The target is a bacterial addiction module toxin.

Target sequence: MYQVKFTSAFKKSYKRIKKRGLEMALLDEVIEKLRLGQTLEEKYRDHELKGNFVGFRECHIKPDWLLIYLIEDDILTLTLADTGSHADLFKM

Starting nanobody, numbered sequentially like the target: QVKLEESGGGLVQAGRSLRLSCAASEHTLNKYHLGWFRQAPGKERESVAVILSGSGDTSYADSVKGRFTISRDNAKKTLYLQMNSLKPEDTAVYYCAAYSVLMLGGASWGQGTQVTVSS

Computed backbone of the complex, before any changes:
Amino acid sequence: MYQVKFTSAFKKSYKRIKKRGLEMALLDEVIEKLRLGQTLEEKYRDHELKGNFVGFRECHIKPDWLLIYLIEDDILTLTLADTGSHADLFKM
Amino acid sequence: QVKLEESGGGLVQAGRSLRLSCAASEHTLNKYHLGWFRQAPGKERESVAVILSGSGDTSYADSVKGRFTISRDNAKKTLYLQMNSLKPEDTAVYYCAAYSVLMLGGASWGQGTQVTVSS
Repeated sequence: MYQVKFTSAFKKSYKRIKKRGLEMALLDEVIEKLRLGQTLEEKYRDHELKGNFVGFRECHIKPDWLLIYLIEDDILTLTLADTGSHADLFKM
Repeated sequence: QVKLEESGGGLVQAGRSLRLSCAASEHTLNKYHLGWFRQAPGKERESVAVILSGSGDTSYADSVKGRFTISRDNAKKTLYLQMNSLKPEDTAVYYCAAYSVLMLGGASWGQGTQVTVSS
């Protein structure tokens, strides 16, 4: 359905959360659902981001495990922008 | 690496059913997304149905929803695609795959099985 792209930020964050021993199969499942063009179930709390992040979406792999992504329908591309905890992503 | 072999393709009349099978070399199929893909002449390969590695949830392309059912039998190391109410536009080579999006080098594909639907 969509071509998947990874940002440099996502790649760095992916390595970090993998070293923490998080269950990467859960992240992979959500990414595949998005690649296939599915509407995510309510438990993922998927929503649009606002402000400087217009067009980007956020969903919850787990309550404190986020995925930031962008879908560009005109070029059939899913960009994985970043992932991690609220602290990781918002520098708390 | 998982080796995959598709079977069950053939010529079938529109409106009829066909069941595809995919035999896997390894018992641990639940480590990967397990999917059926298809490629019609002159078109790009497209996803048809998948069983997700994490939850085991299924997903279908809109064009096959309600007609096709993906399933697996872990004891037999076999993935199935039940195809009901077949249409001429379902004509394609069907491939099974075991893959992960994040582990790009992990995808395994079968050789394909032809499904031809005549009107």

All structures here are computed, and each change in binding reflects how a predictive model rates a variant's interface, with nothing measured.

The first mutant combines S55→G and L102→E, and it underperforms the starting design in silico by a wide margin. No reliable pose emerges. In the start, S55 of CDR2 hydrogen-bonds to target E29, while L102 of CDR3 lies against target F10, Y14, L27, D28 and I31. A carboxylate probably suits this largely hydrophobic patch poorly, especially beside an aspartate, though losing the serine hydroxyl may also matter.

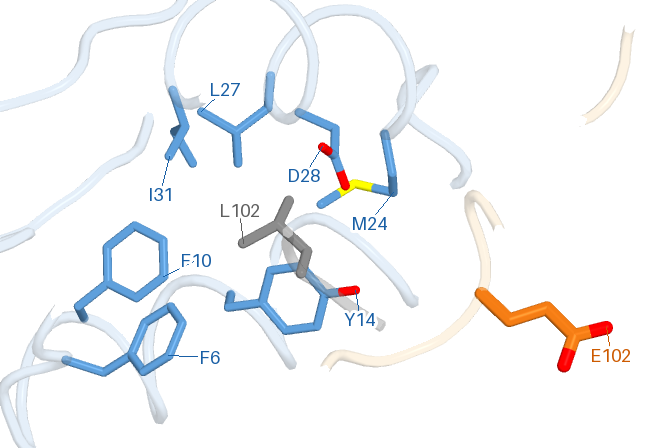
L102→E overlaid on the earlier pose near target F10, Y14, D28 and I31, with the old side chain gray, the new one orange and target residues blue. Throughout, dashed lines are the polar contacts of just the one model drawn; the text counts only contacts that most of the models share.

With S59→L and L102→V, predicted binding is essentially unchanged. Binder position 59 trades a hydrogen bond to target Q38 for packing against K33, L36 and Q38. The shorter valine keeps target Y14, D28 and I31 and adds F6, but loses F10, L27 and the backbone hydrogen bond to D28. The two effects may offset each other. The start remains the current lead.

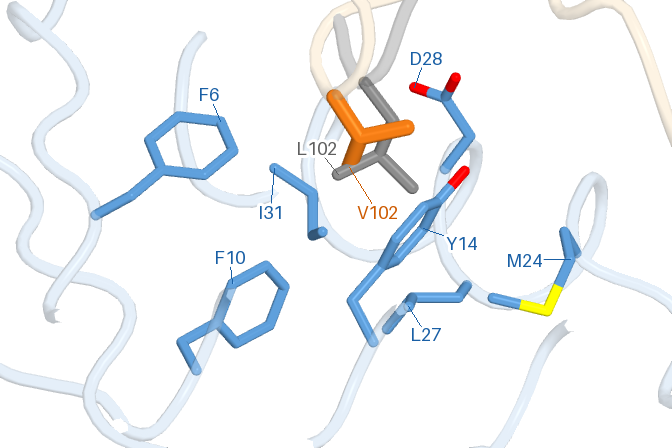
L102→V among target F6, F10, Y14, L27, D28 and I31.

G54→L with S100→R brings a predicted gain and becomes the current lead. Glycine only grazed target E29, whereas leucine covers A25, L26 and E29 and adds a backbone hydrogen bond to E29. In CDR3, R100 rests against target D28 in place of serine's hydrogen bond, and L102 picks up target F6. The added CDR2 packing is a plausible cause, although neither replacement is tested alone.

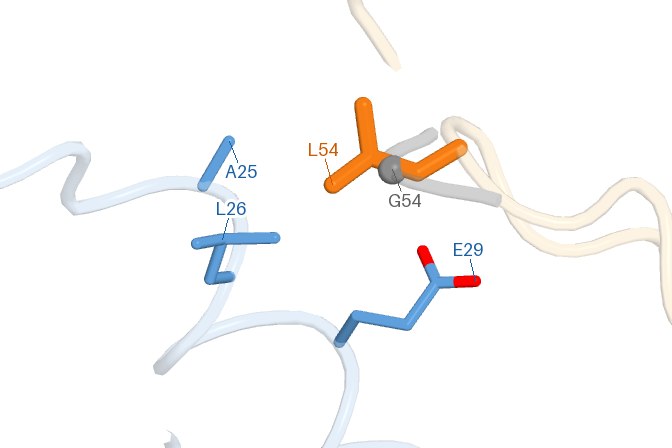
G54→L beside target A25, L26 and E29.

R100→Y with L104→R finishes level with the current lead in the prediction and is not kept. Tyrosine leans on target D28 as arginine did, and neither residue at binder position 104 holds a steady contact. The lead's positive charge at 100 therefore seems dispensable.

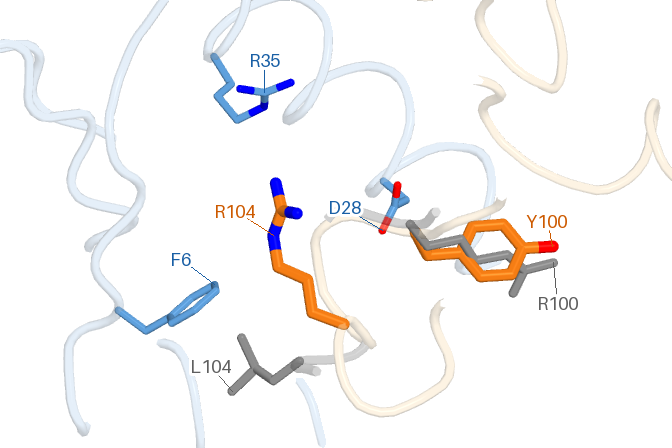
R100→Y and L104→R with target F6, D28 and R35.

Predicted binding is reduced by R100→K and L102→P. Lysine hardly reaches target D28. Proline retains only target F6 from leucine's broad footprint and, lacking an amide hydrogen, cannot donate a backbone hydrogen bond to D28. Binder M103 gains contacts with target F6 and K11, apparently too little to compensate.

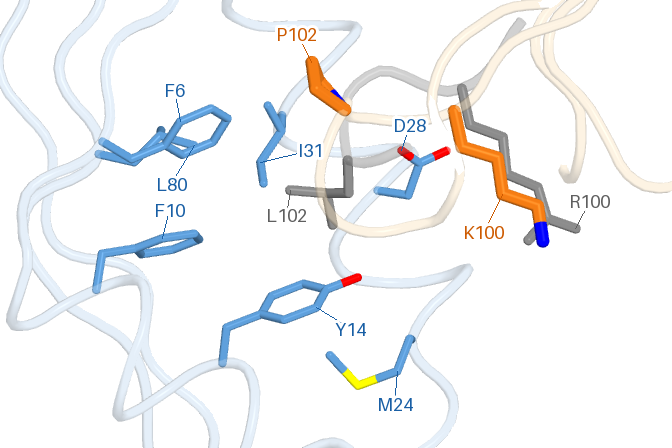
L102→P and R100→K near target F6, F10, Y14, D28 and I31.

A mutant with L52→M, L54→M, Y99→F and L104→W comes out far behind in the prediction. Its pose is too uncertain to interpret. The lead's two CDR2 leucines cover the target helix from A25 to K33, and phenylalanine lacks the hydroxyl with which Y99 can hydrogen-bond to target E32. The four replacements cannot be separated.

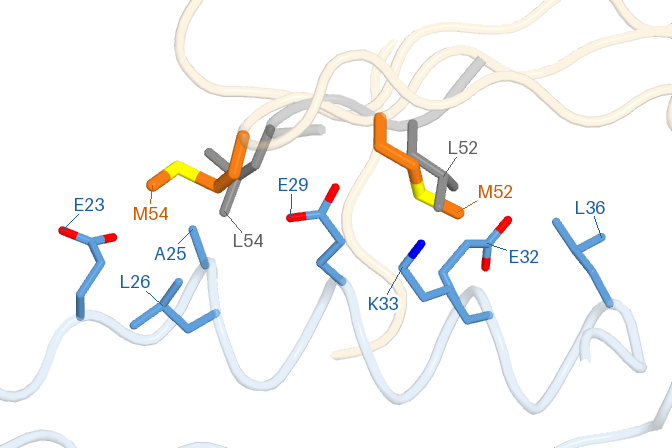
L52→M and L54→M along target A25, L26, E29, E32 and K33.

H33→L, V50→T, R100→G and V101→Y together give a large predicted loss. The model cannot place this mutant with confidence. In the lead, H33 of CDR1 hydrogen-bonds to target D28, which a leucine side chain cannot do, and V50 touches target L36. Binder V101 fits against target V4, I31 and E32, where tyrosine may be too bulky.

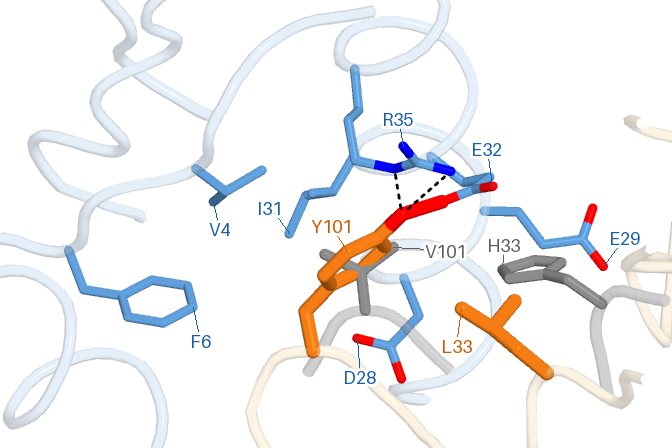
V101→Y and H33→L near target V4, D28, I31 and E32.

The combination of L52→I, S53→R, S55→H and L104→M outperforms the current lead in silico and takes its place. Isoleucine keeps leucine's contacts with target E29, E32 and K33 and adds L36. Position 53 exchanges a hydrogen bond to target E29 for a salt bridge to D28 and packing on A25 and D28. H55 preserves serine's hydrogen bonds to target E29 while also lying against it, and M104 reaches target F6. CDR2 now seems a better match for this acidic helix, though no single replacement can take the credit.

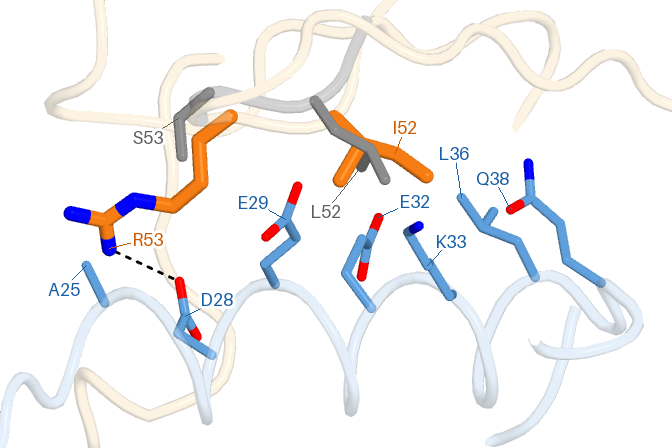
L52→I and S53→R against target A25, D28, E29, E32, K33 and L36.

I52→L with Y99→W underperforms heavily in silico. Leucine gives up target L36. Tryptophan still packs on and hydrogen-bonds to target E32, but lacks the bond that Y99 makes to target R35 in the lead. Binder H33, R53 and H55 also lose some packing, suggesting that the larger ring may disturb the fit more widely.

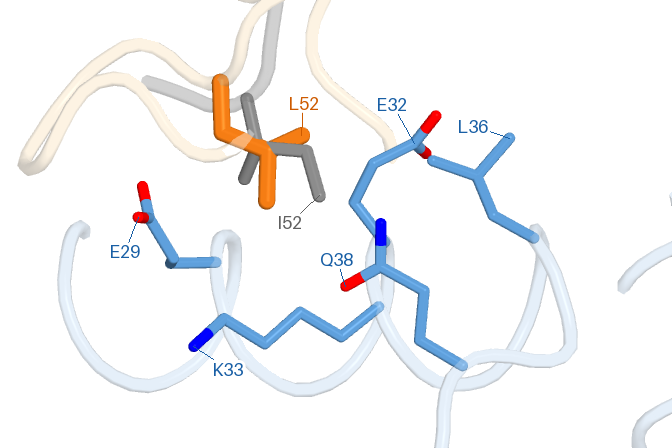
I52→L beside target E29, E32, K33 and L36.

For I52→L, T58→I, S59→T and R100→H, the result is a predicted loss. Position 52 again releases target L36, and binder R53 loses its salt bridge to target D28, both possible causes. T59 keeps target L36 and adds a hydrogen bond to Q38, while positions 58 and 100 make little contact before or after.

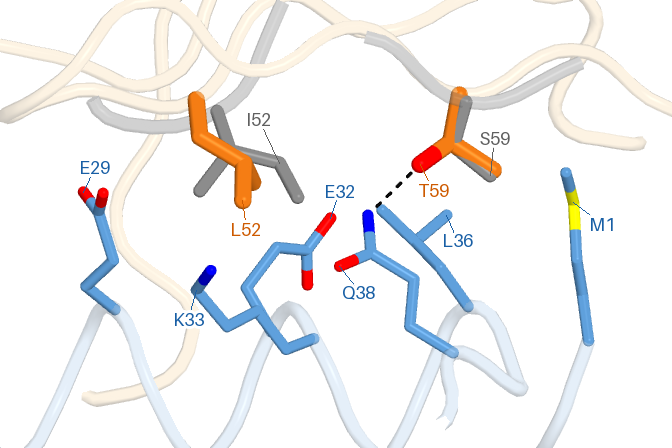
I52→L and S59→T near target K33, L36 and Q38.

Pairing I52→L with M104→E also comes out behind in the prediction. Glutamate leaves target F6 to form a hydrogen bond with Y14 and a salt bridge with K18. Meanwhile, binder positions 52 and 59 both lose target L36, and Y99 loses target R35. The new polar contacts, which must compete with water, may not repay those losses.

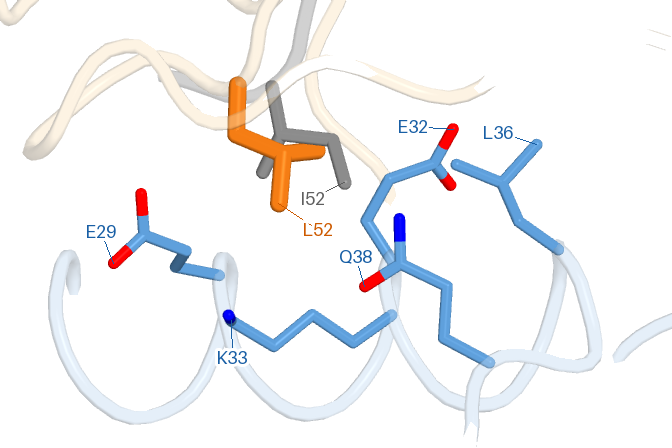
I52→L with target E29, E32, K33, L36 and Q38.

H55→N and R100→N reduce predicted binding. N55 retains a hydrogen bond to target E29 but loses the backbone bond and the packing, and binder I52 slips off target E29 and E32. N100 does settle against target D28, so a looser CDR2 seems the likelier explanation.

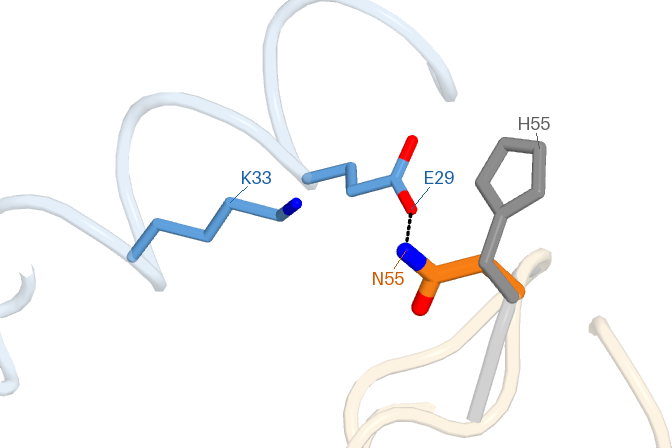
H55→N near target E29 and K33.

A large predicted loss follows H33→F and L54→V. No dependable pose is found. Phenylalanine offers a ring but cannot reproduce histidine's hydrogen bond to target D28, and valine has less reach than leucine toward target A25 and L26. Both mutants that make binder position 33 nonpolar fare badly, though each carries other replacements.

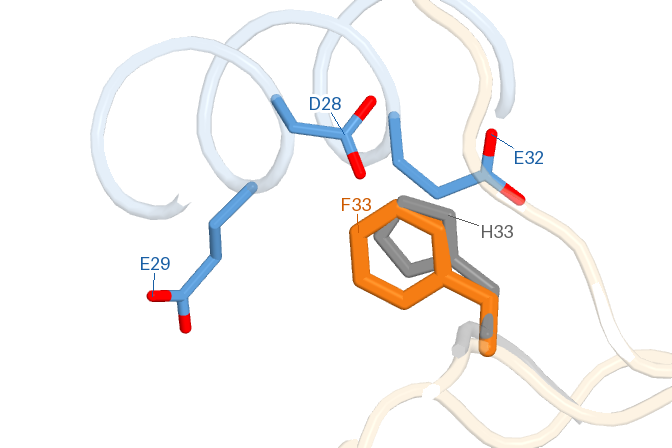
H33→F facing target D28, E29 and E32.

The mutant carrying L54→M, S59→G, Y99→R and L102→R falls far behind in the prediction. Its placement is unresolved. R102 would bring a charge to the hydrophobic patch around target F10, L27 and I31, and R99 would replace a tyrosine that bonds to both target E32 and R35. The target's acidity evidently does not make arginine suitable everywhere.

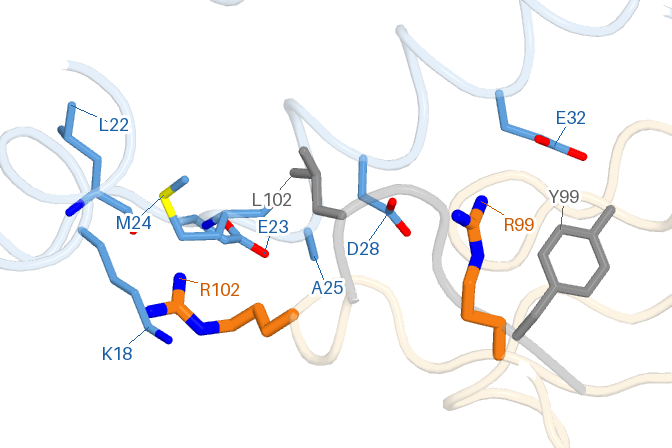
L102→R and Y99→R overlaid on the earlier pose, near target K18, M24, D28 and E32.

I52→L, H55→S, R100→S and M104→P leave predicted binding about the same, and the current lead stays. Packing is lost from position 52 to target L36, from 55 to E29 and from 104 to F6. In return, S100 hydrogen-bonds to target D28 and binder L54 regains its backbone bond to target E29. Leucine at 52 can thus be tolerated, which points to Y99→W as the likelier source of that pair's heavy predicted loss.

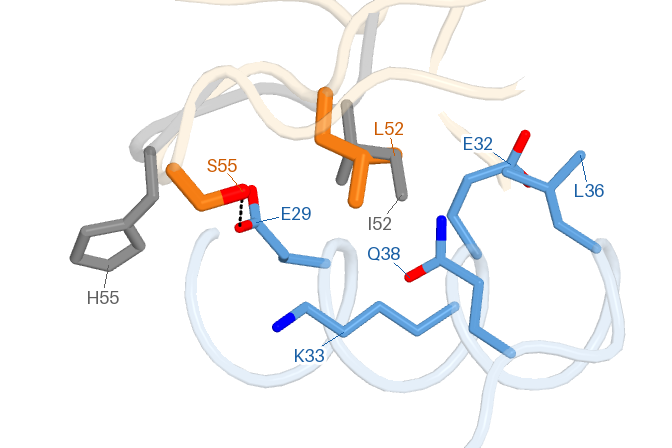
I52→L and H55→S beside target E29, E32, K33 and L36.

With I52→R, L54→Y, T58→V and V101→R, predicted binding is greatly reduced. The model finds no convincing arrangement. Three compact hydrophobic side chains that sit against the target become bulkier and more polar. R52 would lie near target K33 and L36, and R101 near target V4 and I31, so crowding and buried charge are both plausible.

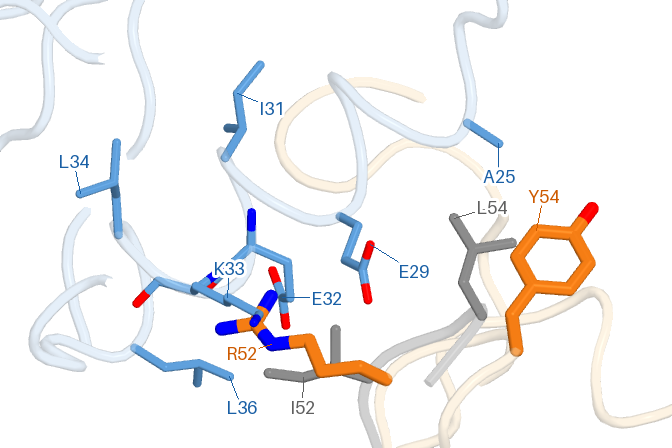
I52→R and L54→Y overlaid on the earlier pose, along target A25, E29, K33 and L36.

L34→M with M104→P comes out ahead in the prediction and becomes the current lead. Binder position 34 has no steady target contact in either form, and proline gives up methionine's contact with target F6. Elsewhere, binder M103 gains a backbone hydrogen bond to target Y14, and R53 adds packing on target E29. Proline may steady CDR3 in a useful shape, but the direct contacts do not explain the gain.

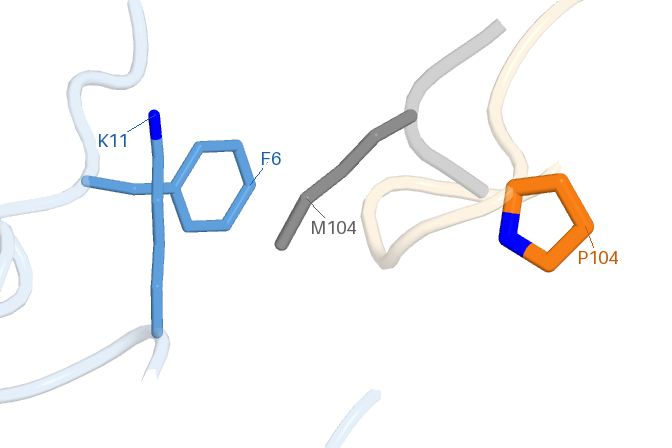
M104→P near target F6 and K11.

R53→W with M103→E produces a large predicted loss. Tryptophan makes no lasting contact where arginine had a salt bridge to target D28, and the neighbouring binder L54 loses all its packing. Glutamate only brushes target Y14 and K18, whereas methionine lay against F6, K11 and Y14. Both loops appear to lose part of their hold.

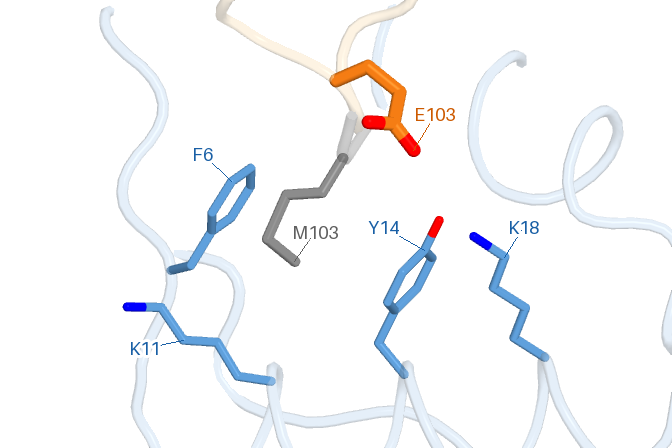
M103→E among target F6, K11, Y14 and K18.

The best design overall is the lead formed by L34→M and M104→P. Relative to the start, it carries L34→M, L52→I, S53→R, G54→L, S55→H, S100→R and L104→P. It far outperforms the start in silico, and its interface is modelled with confidence.

Final sequence: QVKLEESGGGLVQAGRSLRLSCAASEHTLNKYHMGWFRQAPGKERESVAVIIRLHGDTSYADSVKGRFTISRDNAKKTLYLQMNSLKPEDTAVYYCAAYRVLMPGGASWGQGTQVTVSS

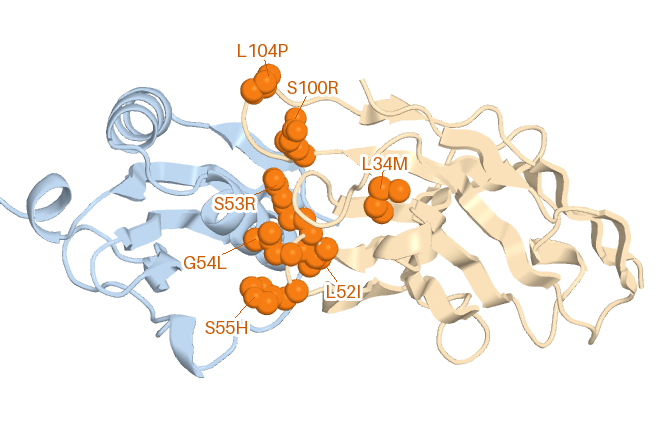
The final complex, with the target pale blue, the binder pale orange and side chains that differ from the start shown as orange spheres.

The predictions favor a binder that meets the target's acidic D28, E29 and E32 with hydrogen-bond donors and covers the nonpolar surface on either side. On the binder, that means histidine at 33 and arginine at 53 for target D28, histidine or serine at 55 for E29, and tyrosine at 99 for E32 and R35. In CDR2, isoleucine at 52 and leucine at 54 supply packing from target A25 to L36. In CDR3, V101, L102 and M103 cover the patch formed by target V4, F6, F10, Y14, L27 and I31, while their backbone bonds to D28 and Y14. Binder positions 100 and 104 accept more variety, and 104 need not touch the target.

The predictions disfavor charged residues at binder positions 101 to 103, proline at 102, bulky replacements at 52 to 54 that displace the residues above, and giving up H33 or Y99. Because every mutant combines replacements, these preferences are inferred from patterns across the designs.